# Editing a minibinder against a 2Fe-2S iron-sulfur cluster-binding protein

Target, from Enterobacteriaceae: NDPSLRHKVIFAKSGREEIWTTDKGTLLNFGEKLGVKMPSGCRVGQCGSCSTKVIAGNVQHLNGVEPSDEGAWLTCQCIPAGDITIDA

Starting binder, 89 residues: QEELEIFKNYLSYFSNKEDMENEMKNLTEALPDLKKELKQLKKELKKLGKGGGKKKKKKKRKIRKRIRRIRKAIRITKINIRALRRALA

Here is the predicted structure of the unmutated complex.
């Protein structure tokens, strides 16, 4: 991990705006720590239940699993690749 | 091999005891739901029976693909729980 990474994450549905750093975990963990309602399931990138639309910006996927839909990403296995806005 | 890669990369983002404990709890709580979905999918596949038209065959193929993904999810989840337990020991 690169501890110097700092990315703004806007949770569009909940109205939250926070700075992600690597110690905050995956997008799913980050949202959960903030009290944002995040869909979840297997948490290992296989079931698709955590799939969330990235409205703006890009994410980095933590494994070789392809996204389930265009513009939607498995939050349990991704981190921000820059400043992002997600539909959560 | 894939499971090992997922395991290492994923776990690198849980750097303190509290985060590891919380995620281990989350994973443990997810297992029953995964097992329930697997049972549901097997029932759906059996209910569709043998043969059928184009739509039925496509639906069966989707269900079988989903079953494979859920089985993999259960296996990886168990691996990750064990790894977190070891790291917390």
């Amino acid at each position: 991990n690169d501890p110097s990474l700092r990315h703004k994450v806007i949770f569009a549905k909940s109205g939250r705006e926070e700075i992600w750093t690597t110690d905050k975990g995956t997008l799913l963990n980050f949202g959960e720590k903030l009290g944002v309602k995040m869909p979840s399931g297997c948490r290992v990138g296989q079931c698709g239940s955590c799939s969330t639309k990235v409205i703006a910006g890009n994410v980095q996927h933590l494994n070789g699993v392809e996204p389930s839909d265009e513009g939607a990403w498995l939050t349990c296995q991704c981190i921000p690749a820059g400043d992002i806005t997600i539909d959560a | 091999q894939e499971e090992l890669e997922i395991f290492k990369n994923y776990l690198s983002y849980f750097s303190n005891k509290e985060d590891m404990e919380n995620e281990m709890k989350n994973l443990t709580e997810a297992l029953p739901d995964l097992k329930k979905e697997l049972k549901q999918l097997k029932k759906e596949l059996k209910k569709l029976g043998k043969g059928g038209g184009k739509k039925k065959k496509k639906k069966k193929r989707k269900i079988r693909k989903r079953i494979r993904r859920i089985r993999k999810a259960i296996r990886i989840t168990k691996i990750n729980i064990r790894a977190l337990r070891r790291a917390l020991a």

The site lay largely on the target's loops, including the stretch from G41 to C47 and the pair L62 and N63, with helical N29 and K33 also contributing. The binder met it with three helices. Every structure and binding outcome here was computed, and none was measured.

Each trial edited the baseline, the best design up to that point.

## L27→T + A30→L

This pair was predicted to impair binding severely, and no reliable complex emerged. In the binder's second helix, L27 had rested against target R43, and A30 had grazed target G41. Threonine offers less nonpolar surface, while leucine may have crowded a space suited to alanine.

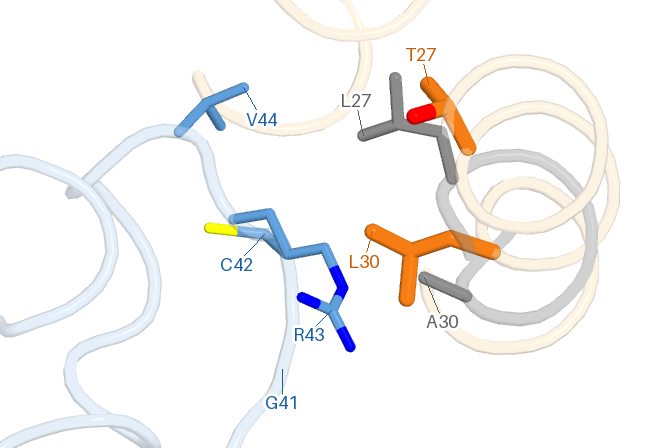
L27→T and A30→L near target G41 to V44, with old side chains gray, new ones orange and target residues blue. The close-ups each come from a single predicted structure, whose polar contacts are dashed; the text goes by what most predictions agree on, which may be fewer bonds.

## E23→M + A73→L

Predicted binding was sharply reduced, leaving the pose uncertain. Binder E23 had formed a salt bridge with target R43 and a hydrogen bond with target N29, which uncharged methionine could not reproduce. In the third helix, A73 had fitted against target C42 and Q46, perhaps too closely to admit leucine.

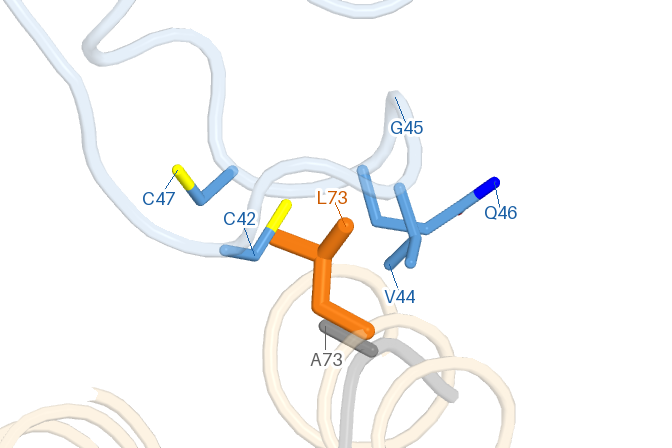
A73→L, overlaid on the baseline pose, beside target C42 and V44 to C47.

## I6→L + E23→W

These edits were predicted to impair binding greatly, with no dependable pose. Exchanging first-helix I6, which lay against target N63, for its isomer was chemically mild. Tryptophan, however, put a bulky ring in place of the carboxylate that had paired with target R43.

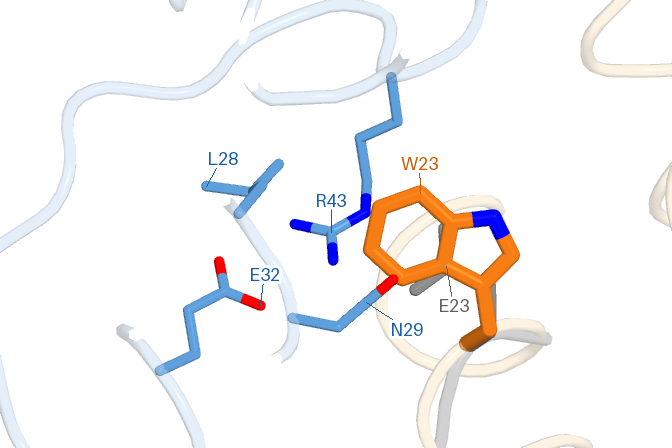
E23→W, overlaid on the baseline pose, near target N29, E32 and R43.

## F14→Y + A30→K

Predicted binding fell steeply, and the binder could not be placed reliably. Its loop residue F14, which had leaned on target N29, gained a hydroxyl. Lysine brought length and charge next to target G41, again suggesting limited room at binder position 30.

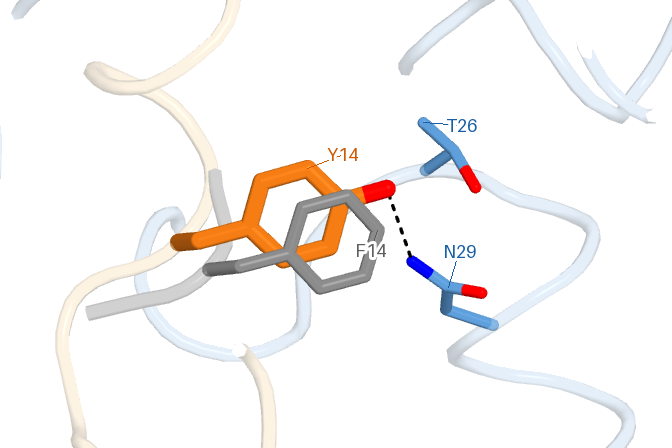
F14→Y beside target T26 and N29.

## Y13→N + L34→P + R69→Y

Together, these were predicted to impair binding heavily and gave no trustworthy complex. Binder Y13 had spanned target N1, T22, G25, L62 and I79, too broad a patch for asparagine. Proline could have distorted the second helix where L34 met target C42, and tyrosine replaced an arginine that had hydrogen-bonded to the backbone of target Q46.

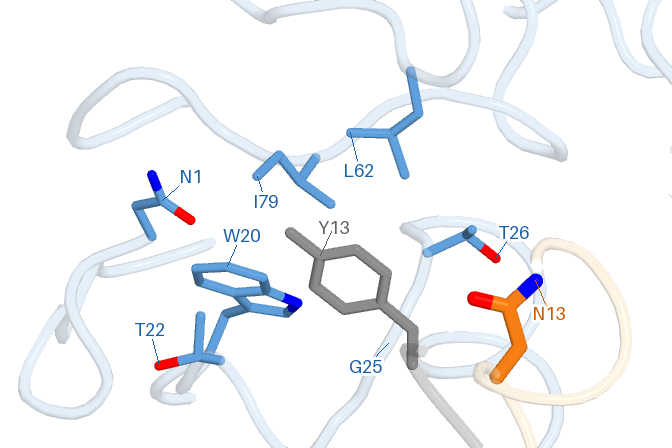
Y13→N amid target N1, W20, T22, G25, L62 and I79.

## K72→L + T77→Q

Predicted binding was improved, and both edits entered the baseline. Binder T77 had only brushed target C42 and V44, whereas the longer glutamine hydrogen-bonded to the C42 backbone and packed against V44. Leucine kept the lysine's contact with target Q46. Elsewhere, binder Y10 gained contact with target T26, and binder Y13 with target W20. An amide suits exposed loop backbone, although neither edit was tested alone.

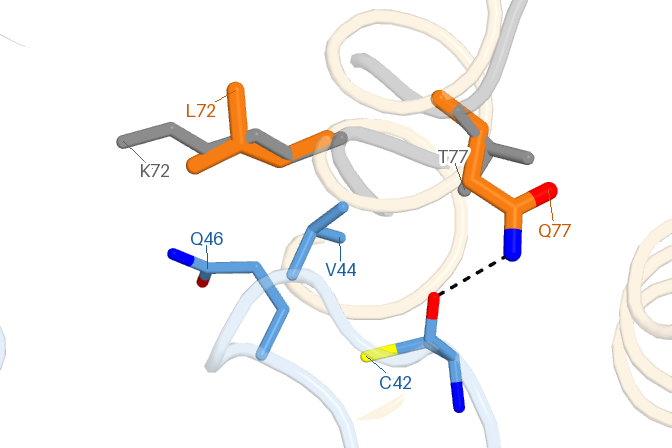
K72→L and T77→Q near target C42, V44 and Q46.

## E5→R + K8→R

Predicted binding was essentially unchanged, so the baseline stood. Neither first-helix position had engaged the target consistently. Afterwards, R5 just reached target N63 and R8 still had no partner, which probably explains why even a charge reversal mattered little.

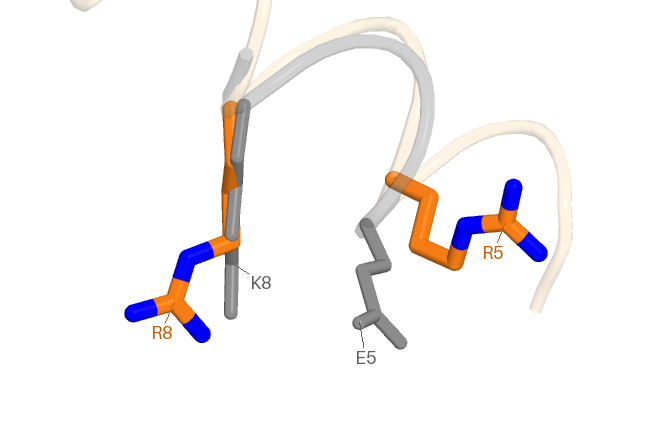
E5→R and K8→R, with no target residue close enough to be drawn.

## Y10→S + Y13→V + A73→F

This combination was predicted to impair binding drastically, and the pose became unreliable. It removed the ring of binder Y10 from target T26 and Q77, and that of Y13 from its wide patch. Phenylalanine also added bulk against target C42 and Q46, so lost packing and crowding were both plausible.

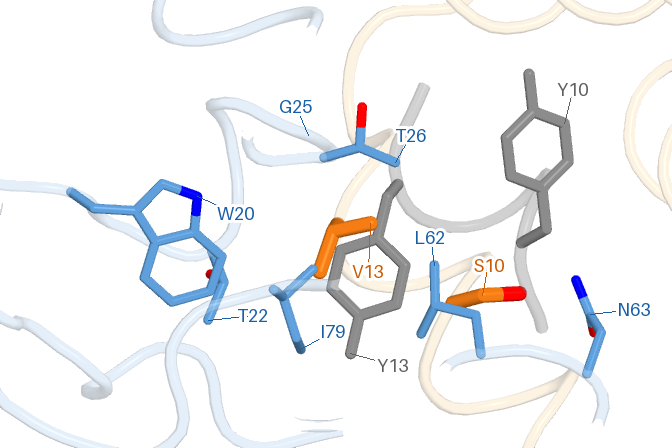
Y10→S and Y13→V near target W20, T22, T26, L62 and I79.

## I6→M + L72→R

Predicted binding stayed about level, and neither edit was retained. Methionine lay more fully against target N63 than isoleucine had, while binder Y13 lost a hydrogen bond to target N1. Arginine contacted target Q46, as lysine and leucine had, suggesting that an aliphatic stretch sufficed there, charged or not.

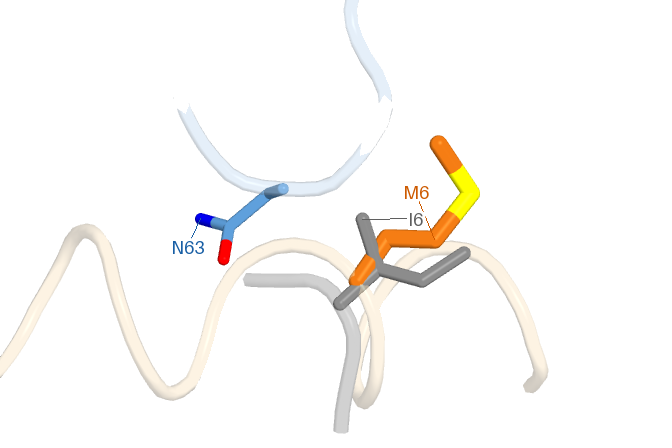
I6→M beside target N63.

## A30→N + Q77→W

A large reduction in predicted binding followed, with no credible pose. Asparagine was another enlargement beside target G41. At binder position 77, tryptophan replaced the amide that had bonded to the backbone of target C42, and its rigid ring may have fitted poorly by target V44.

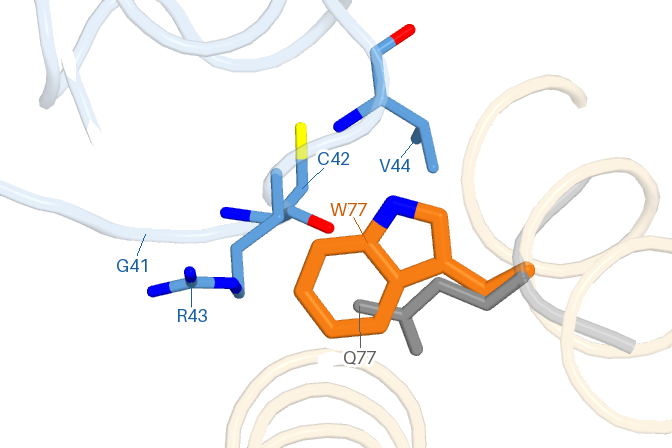
Q77→W, overlaid on the baseline pose, beside target G41 to V44.

## Y10→S + S12→Y

Predicted binding was reduced. Serine at binder position 10 found a hydrogen bond to target N63 but gave up the ring's packing on target T26 and Q77. Tyrosine at position 12 lost the hydrogen bonds to target N1 and found no lasting partner. The new bond apparently did not repay these losses.

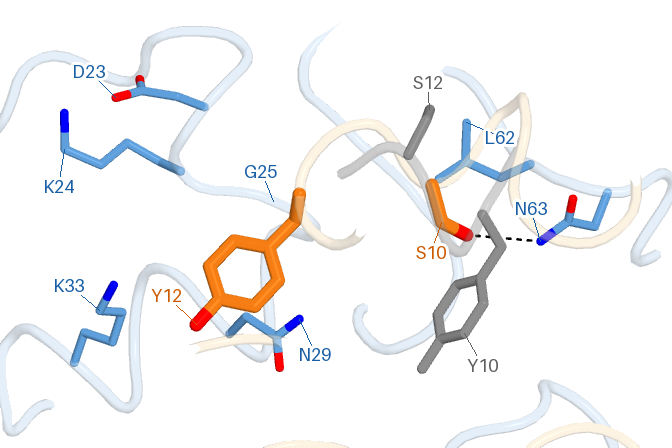
Y10→S and S12→Y, with target residues including G25, L62 and N63.

## Y13→I + N26→D

The pair was predicted to impair binding markedly, leaving no well-defined complex. Isoleucine, though hydrophobic, lacked the flat ring and hydroxyl of binder Y13. Binder N26 had lain against target R43, where aspartate might have seemed complementary, but any benefit was hidden in the joint result.

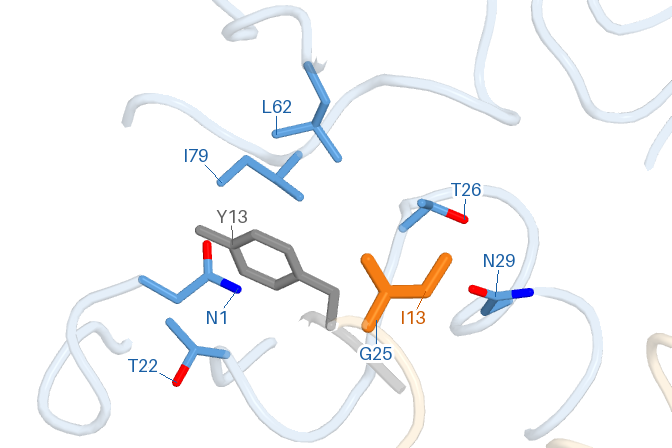
Y13→I among target N1, T22, G25, L62 and I79.

## S15→W + D19→E

Predicted binding was greatly reduced, and no pose was convincing. Binder S15, in a loop, had skimmed target D23, and tryptophan may have been too large there. Glutamate kept the charge of binder D19, but its extra length could have disturbed the salt bridge to target K33.

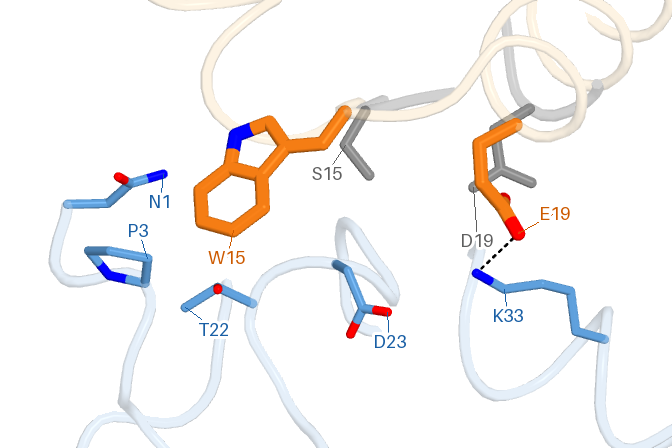
S15→W and D19→E near target T22, D23 and K33.

## L34→V + E37→Q

These second-helix edits were predicted to improve binding and were carried forward. Valine preserved the leucine's contact with target C42, which binder Q77 now also packed against. Neutral Q37 lightly touched target C47, where glutamate had made no regular contact. However, binder R66 lost its hold on C47, and Y13 its hydrogen bond to target N1, so the contacts did not fully explain the gain.

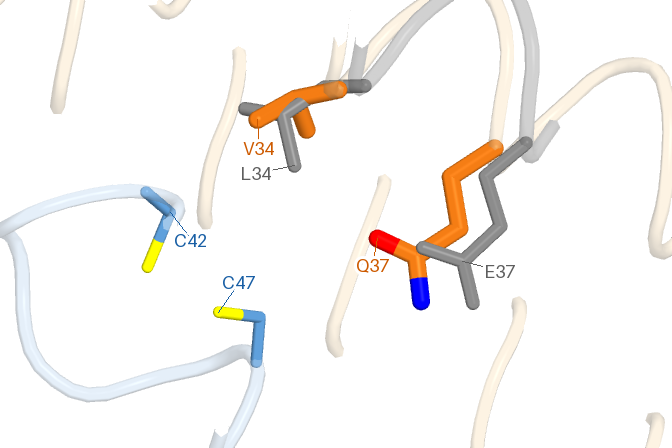
L34→V and E37→Q near target C42 and C47.

## I6→A + Y10→P + E23→F

Predicted binding dropped sharply, with no reliable placement. Alanine shortened a side chain near target N63, and proline removed the Y10 ring while probably straining the binder's first helix. Phenylalanine, like methionine and tryptophan before it, could not supply a salt bridge to target R43.

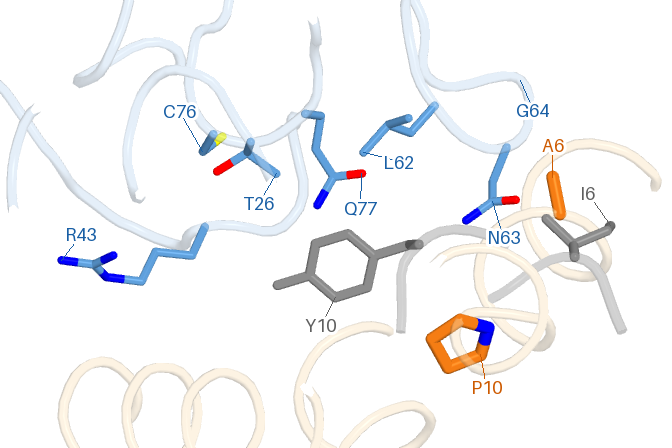
I6→A and Y10→P near target T26, L62, N63 and Q77.

## I6→M + S12→P

The two edits were predicted to impair binding. Binder M6 turned a glancing contact with target N63 into packing and a backbone hydrogen bond. Proline touched target N1 without the serine's hydrogen bonds, and binder Y13 slipped off that residue. Since M6 had appeared in a neutral variant, proline was the likelier cause, though this was not isolated.

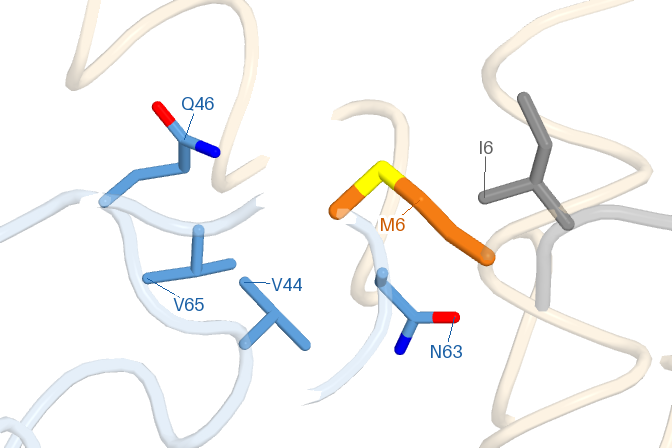
I6→M near target V44, Q46, N63 and V65.

## E3→A + M20→I + I76→L

Predicted binding was improved, and all three edits joined the baseline. Binder positions 3 and 20 made no persistent target contact before or after. Leucine, branching farther from the backbone than isoleucine, kept target V44 and also reached Q46. Binder F7 meanwhile settled against target V44 and Q77. Better packing was plausible, but so were effects on the binder's own fold.

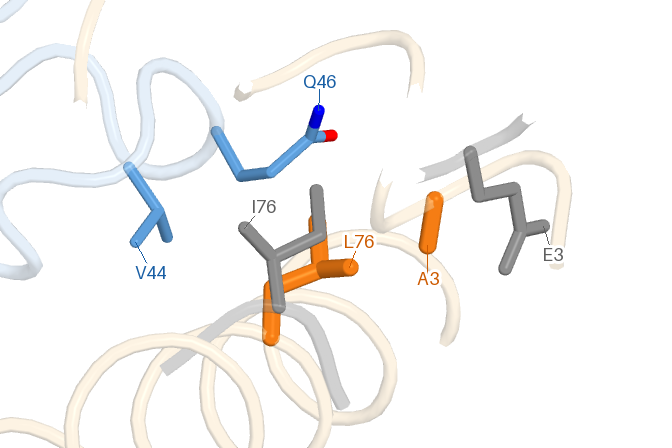
I76→L and E3→A, with target V44 and Q46.

## I6→M + S12→P

On the updated baseline, this pair again reduced predicted binding. Binder M6 exchanged packing on target N63 for a backbone hydrogen bond. P12 made a backbone hydrogen bond to target N1, which serine had by now only grazed, while binder F7 lost contact with target Q77. Proline may have unsettled the first helix enough to outweigh the new bonds.

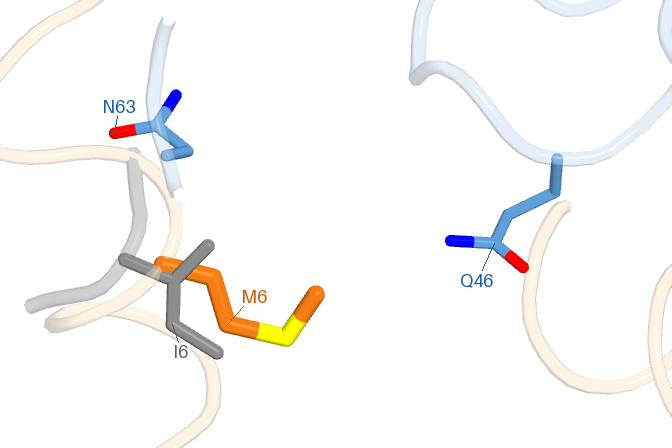
I6→M near target Q46 and N63.

## The resulting design

The best design carried E3→A + M20→I + L34→V + E37→Q + K72→L + I76→L + T77→Q. Its predicted binding was greatly improved over the start, and its interface was modelled with confidence.

Final binder: QEALEIFKNYLSYFSNKEDIENEMKNLTEALPDVKKQLKQLKKELKKLGKGGGKKKKKKKRKIRKRIRRIRLAIRLQKINIRALRRALA

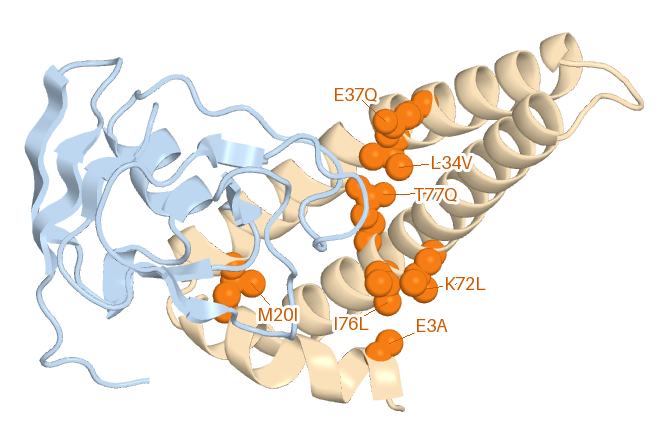
The final complex, with the target pale blue, the binder pale orange and side chains that differ from the start as orange spheres.

## What the predictions favor

Because edits always came in groups, preferences at single positions remain inferences. The predictions favor aromatic side chains along the binder's first helix: Y13 across the target patch containing W20, L62 and I79, Y10 against target T26 and Q77, and F7 against target V44. In the second helix, they favor acidic E23 and D19 opposite target R43 and K33, with binder N26 and L27 also lying against R43.

Around target C42 to Q46, they favor modest nonpolar side chains (binder V34, A73 and L76) and an amide at binder position 77 that reaches the loop's backbone. Binder position 72 appears to accept leucine or a long basic side chain. The changes to avoid are enlarging binder A30 or A73, removing the rings of Y10 or Y13, replacing E23 with a hydrophobic residue, and putting proline into the contacting helices.